Fitting a minibinder to a bacterial glycosyltransferase domain

A loop phenylalanine sits at the heart of this site, with acidic residues nearby and a strand edge and short helix beyond. The target is a bacterial glycosyltransferase 2-like domain-containing protein, and the binder has 63 residues.

Target sequence: MPRKLSIQTKVMRKNREINVTYTDEIWIRRGKRVNPKKKHQKYSGWIFKHCLPLCIISPSSVMLRREIFEEVGYFDENLPVCEDYDLWLRIAARHPIFFIDEKLIVKRGGHNDQLSHRFWGNDRFRVKALEKIISDGILDKSQKNLAIQELIKKGTILEKGFRKRGKMEEADYYHELIKKYRSYI

Starting binder: MIVRFRSRNGHEVSLVFRGRNPRVFELDGDFLIVTDPEQLRELMRELEEMGIDVEELRRVLRQ

Predicted complex (target, then binder):
């Protein structure tokens, strides 16, 4: 019996201060339920820092009030992948995100087996999302420092990866990007 | 706003964003629902239980 919409609307109607909810999920691999690794732990409340390393919120588990999209915008259509990561940063910077501890969606074969798996170095696009949120001017000092640290971490991995692949122009791009953002902290 | 669907019992669903993969529906003017192809079947069942005519909605989404 479908329950996701009824549970999420009930919570959000009963609690007017809750503007964004997401739920847990069941992972199915080869017809069997599997447990997610600890890095996929779900958080509730002011979770911006937890959204920085990887996308912990499954898009299909999310319900939000209409005014949130009016405030922060929809998905950035210029991002070929990681558009969910980008959006969650914009939302989590401004609003608490409430976790409903119920497994209300099922993910089969991992949620990264489509477009996100087709692009080597998906962190290229997460770095773009981090640049955007840092430059937006909405982050407080603590959030901004955390976002810059994450950008430098991902950029360092990208630079090394491109150098290993002989892609020196791309590696130099991330070298200069890291240098720029190190000067901010 | 792309497409709007109403039920006889006063519920309304609108497709308000269609990106590369994620689709966003608006329910009753208040709530935005993010979905993907894997979860779409279950969403349609839940909308149907609310009285939304999902056959026309399915037809639009197949385009």
């Amino acid at each position: 019996m479908p329950r996701k919409l009824s549970i999420q609307t009930k919570v959000m109607r009963k609690n007017r201060e809750i503007n964004v909810t997401y739920t847990d999920e069941i992972w199915i691999r080869r017809g069997k339920r599997v447990n997610p690794k600890k890095k996929h732990q779900k958080y509730s409340g002011w979770i911006f820092k937890h959204c920085l390393p990887l996308c912990i919120i499954s898009p299909s588990s999310v319900m939000l009030r209409r005014e949130i999209f009016e405030e922060v915008g929809y998905f950035d259509e210029n991002l070929p992948v990681c558009e969910d990561y980008d959006l969650w940063l914009r939302i989590a910077a401004r609003h608490p995100i409430f976790f409903i501890d119920e497994k209300l969606i099922v993910k089969r074969g991992g949620h990264n087996d489509q477009l996100s798996h087709r692009f080597w170095g998906n962190d290229r696009f997460r770095v773009k999302a981090l640049e955007k949120i840092i430059s937006d001017g909405i982050l407080d000092k603590s959030q901004k420092n955390l976002a810059i640290q994450e950008l430098i971490k991902k950029g360092t991995i990208l630079e090394k990866g491109f150098r290993k692949r002989g892609k020196m122009e791309e590696a130099d791009y991330y070298h200069e990007l890291i240098k720029k953002y190190r000067s901010y902290i | 706003m792309i497409v709007r669907f109403r039920s006889r019992n006063g519920h309304e669903v609108s497709l308000v964003f269609r990106g590369r993969n994620p689709r966003v529906f608006e329910l009753d003017g208040d709530f935005l629902i993010v979905t993907d192809p894997e979860q779409l079947r279950e969403l349609m069942r839940e909308l149907e239980e609310m009285g939304i005519d999902v056959e026309e909605l399915r037809r639009v989404l197949r385009q």

Every structure and outcome here is computed, with no assay behind it. Each design mutates the baseline, the best binder so far.

The first design is G19F+F31I. Binder Gly19 grazes target Glu77, while binder Phe31 rests against target Thr9, Met12, Arg13 and Met63. The predicted effect is to reduce binding. Ile31 keeps those neighbours, and Phe19 takes over target Phe75 and Glu77 from binder Phe17. The new ring may merely replace existing packing, or isoleucine may cover its patch less well.

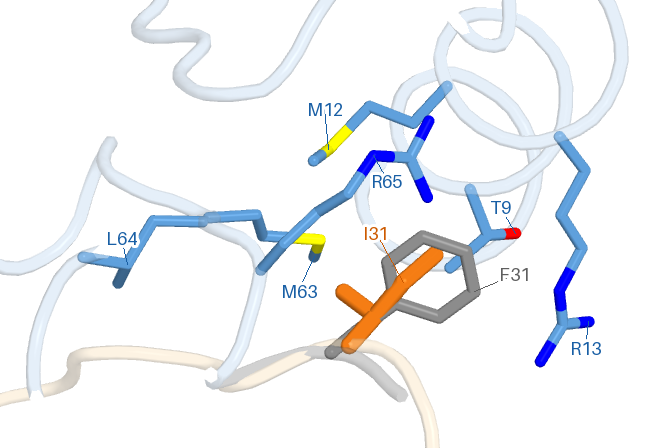
F31I beside target Thr9, Met12, Arg13 and Met63, with the old side chain gray, the new one orange and target residues blue. Here and below, any dashes link polar atoms that lie close in one sampled model; the text follows the consensus of the predictions, so the two can differ.

In V24S+L27F, binder Val24 starts against target Phe69 and Phe75, and Leu27 brushes target Thr9. The pair probably leaves the binder holding far less tightly. Phe27 settles on Thr9, but Ser24 hardly reaches the aromatic rings, the binder shifts, and its Phe17 leaves target Tyr74, Phe75 and Glu77. A small polar group is likely a poor replacement for valine here.

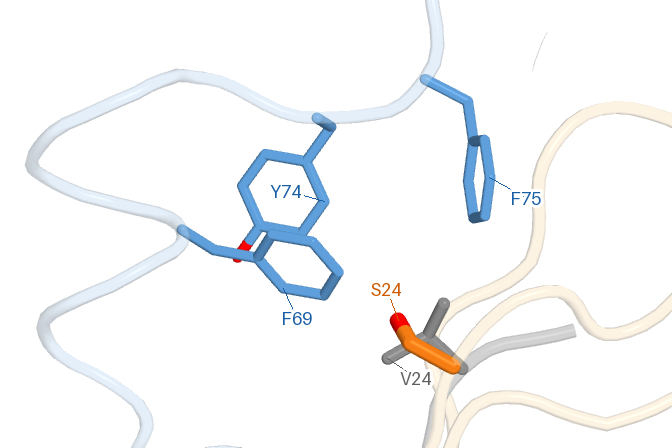
V24S near target Phe69, Tyr74 and Phe75.

R20L replaces a binder loop arginine that hydrogen bonds to the backbone of target Glu77. Predicted affinity falls sharply. Leu20 finds no lasting partner, the binder moves, and its Phe17 again loses its packing. Leucine's side chain cannot donate a hydrogen bond, so the loop has probably lost an anchor.

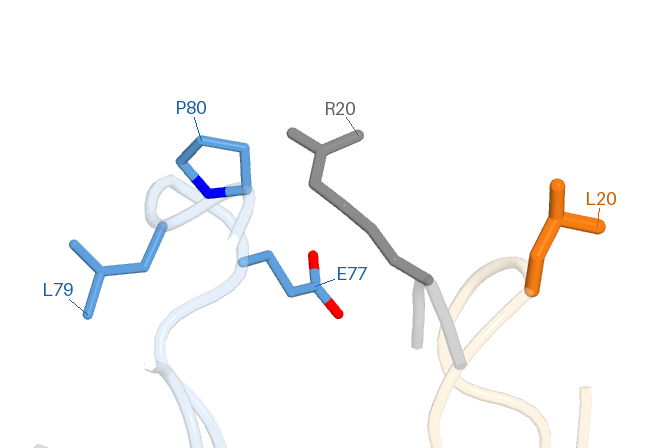
R20L near target Glu77, Leu79 and Pro80.

S14E changes a serine on the binder's second strand with no stable target contact. With it in place, the binder is expected to bind much worse. Glu14 forms a salt bridge with target Arg66, yet binder Phe17 comes off its patch. The contacts don't explain why, but the new charge pair appears not to compensate.

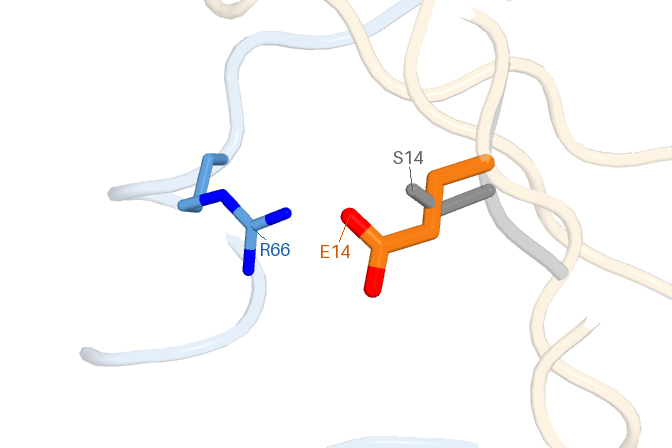
S14E beside target Arg66.

Next is D36E+E38D. Binder Asp36 skims target Ser60, while Glu38 lies on target Lys107 and hydrogen bonds to the Arg108 backbone. What this does to predicted binding is essentially nothing. The longer Glu36 reaches target Pro59 and hydrogen bonds to Ser60, while the shorter Asp38 loses contact. Gain and loss may cancel.

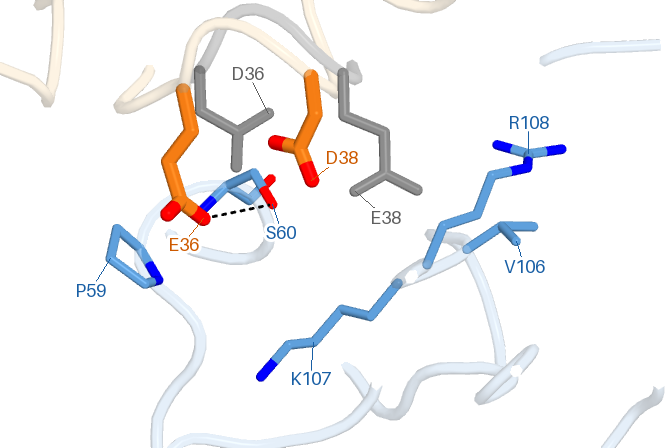
D36E+E38D near target Pro59, Ser60, Lys107 and Arg108.

P22K replaces a proline on the binder's third strand that rests on target Phe75. It probably leaves the binder binding more tightly, and becomes the baseline. Lys22 retains Phe75, extends to target Pro59 and Asp84, and forms a salt bridge with Glu83. Binder Asn21 also gains hydrogen bonds to target Pro80 and Glu83. Lysine seems well suited, with a hydrocarbon stem for the ring and a positive tip for the acids.

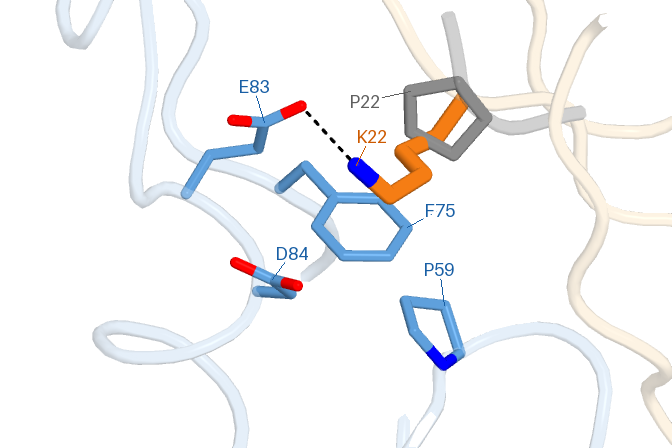
P22K among target Pro59, Phe75, Glu83 and Asp84.

L43F enlarges a binder helix residue that touches target Leu5. Affinity will probably stay put, so Leu43 remains. Phe43 makes no sustained contact, and binder Glu46 loses some of its hold on target Lys4 and Leu5. This particular leucine contact may be dispensable.

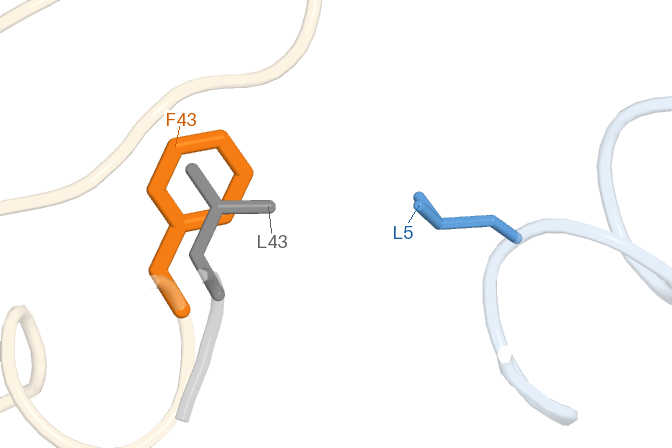
L43F near target Leu5.

G19F+D30F changes binder Gly19, still grazing target Glu77, and Asp30, whose backbone pairs with that of target Arg66. The binder plausibly binds better in this prediction, and both mutations join P22K in the baseline. Phe19 lies against target Phe75, Glu77 and Glu83, while Phe30 covers Thr9, Met12, Arg13, Met63 and Arg65.

The binder also repositions. Its fourth strand slides by one residue, putting Phe30 where Phe31 was, and its Arg20 and Lys22 gain salt bridges to target Glu83 and Asp84, respectively. Broader aromatic packing and better charge pairing may both help. Neither mutation is tested alone, and G19F also appeared in a design predicted to be weaker, so the credit belongs to the pair.

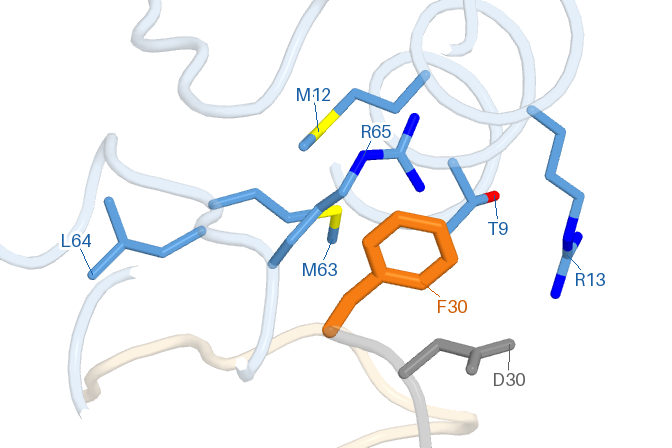
D30F against target Thr9, Met12, Arg13, Met63 and Arg65.

Q39S shortens a binder helix glutamine that hydrogen bonds to target Ser60. The computed effect on binding is negligible, and the baseline stands. Ser39 only brushes Ser60, and binder Asp28 loses its salt bridge to target Arg13. Small packing gains elsewhere may offset these losses.

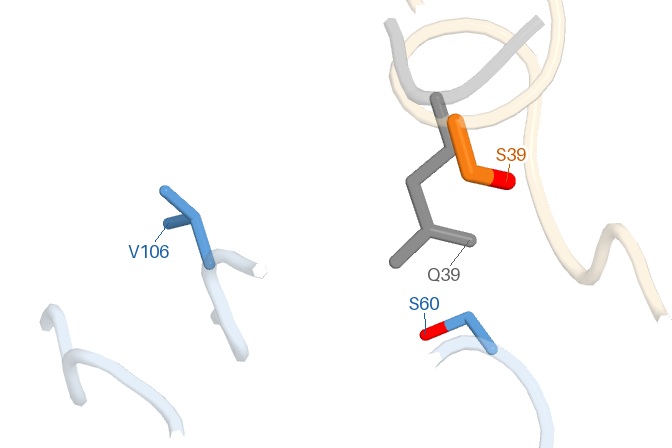
Q39S near target Ser60 and Val106.

L32V+Q39H alters binder Leu32, now resting on target Leu5, and the same Gln39. The binder probably holds just as tightly, and neither mutation is kept. Val32 touches target Leu5 and Met63, while His39 sits against Ser60 and hydrogen bonds to the Val106 backbone. Each seems to do a comparable job to its predecessor.

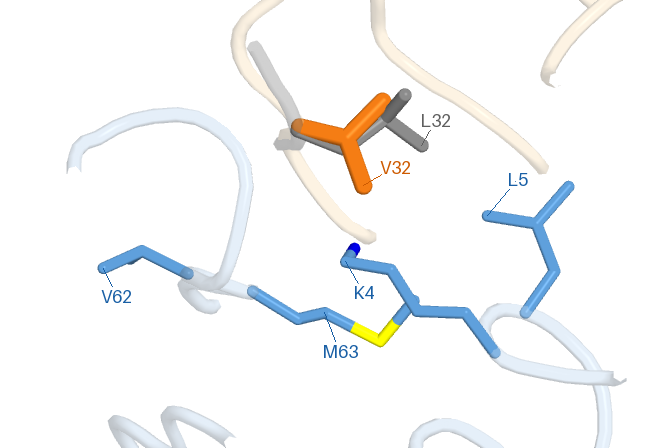
L32V near target Lys4, Leu5, Val62 and Met63.

K22P+D28T replaces binder Lys22, salt-bridged to target Glu83 and Asp84, and Asp28, paired with target Arg13. Affinity is predicted to drop steeply. Pro22 keeps only target Phe75, Thr28 scarcely meets Arg13, and binder Phe19 loses its packing. The lysine is the likelier cause, since it helped on its own and the Asp28 bridge has vanished before without apparent cost.

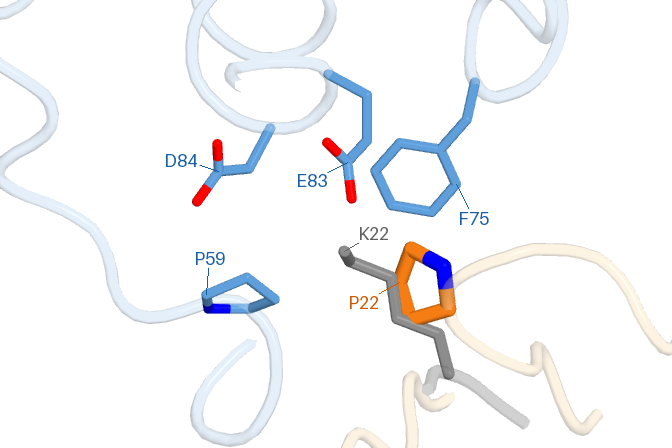
K22P beside target Pro59, Phe75, Glu83 and Asp84.

In L27V+E38L, binder Leu27 and Glu38 begin only loosely touching target Leu5 and Arg108, respectively. Modelled binding is about the same, so the baseline stays. Both replacements remain marginal contacts, which suggests these positions contribute little in this arrangement.

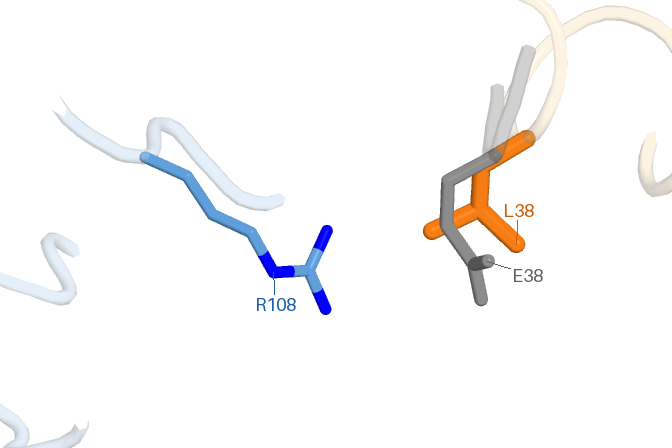
E38L near target Arg108.

Q39L+E46M removes the hydrogen bond from binder Gln39 to target Ser60, along with Glu46, which lies along target Arg3, Lys4 and Leu5 and hydrogen bonds to the Lys4 and Leu5 backbone. The predicted result is reduced binding. Leu39 touches target Met1, Met46 meets Pro2 and Leu5, and binder Phe19 leaves target Phe75. Since position 39 has tolerated other changes, suspicion falls on the lost glutamate.

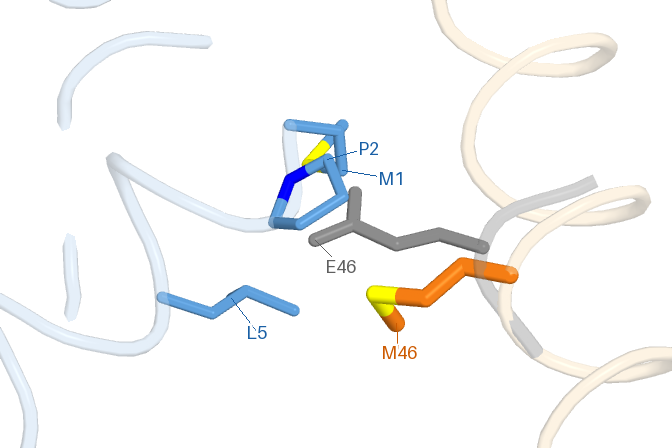
E46M near target Met1, Pro2 and Leu5, with the old binder overlaid on the new pose.

F30W+L47F enlarges binder Phe30, on the patch around target Met12 and Met63, and Leu47, on target Leu5. This probably leaves the binder less tightly bound. Both new rings keep the same partners, but binder Phe19 slips off target Phe75 and Glu83, and Lys22 off Pro59. Extra bulk at either position may disturb the fit further away.

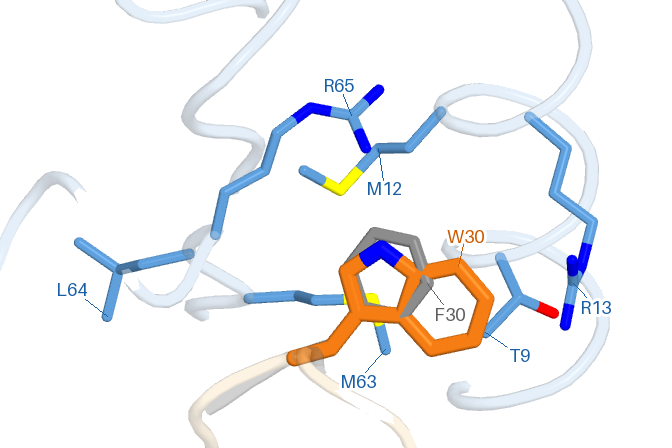
F30W against target Thr9, Met12, Arg13, Met63 and Arg65.

E46M alone changes the binder glutamate that hydrogen bonds to the backbone of target Lys4 and Leu5. Affinity will probably decrease. Met46 again touches target Pro2 and Leu5, without those bonds. Backbone NH groups at the start of a helix need acceptors, and a carboxylate likely caps this one in a way methionine cannot.

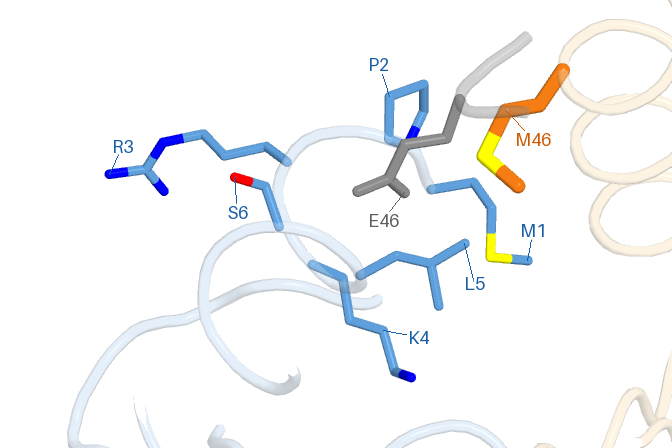
E46M beside target Pro2, Arg3, Lys4 and Leu5.

The best design overall carries G19F+P22K+D30F. It is predicted to bind better than the starting binder, with a confidently modelled interface.

Final binder: MIVRFRSRNGHEVSLVFRFRNKRVFELDGFFLIVTDPEQLRELMRELEEMGIDVEELRRVLRQ

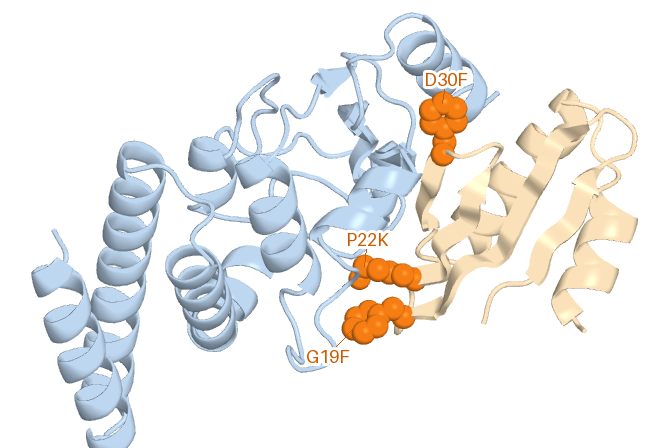
The final complex, with the target pale blue, the binder pale orange and the mutated side chains as orange spheres.

The predictions favor aromatic rings at binder positions 17 and 19 around target Phe75, together with long, positive side chains at 20 and 22 facing target Glu83 and Asp84. They also favor phenylalanine at binder position 30 over target Met12 and Met63, backbone pairing from binder Gly29 and Phe31 to target Arg66 and Leu64, and a glutamate at binder position 46 capping the target's first helix. Binder positions 38, 39 and 43 look more forgiving.

The predictions argue against leucine at binder position 20, proline at 22, methionine at 46 and glutamate at 14, and, less certainly, against serine at 24 or extra bulk at 30 and 47. Above all, they disfavor changes that pull the binder's rings away from target Phe75, even when a new contact appears elsewhere.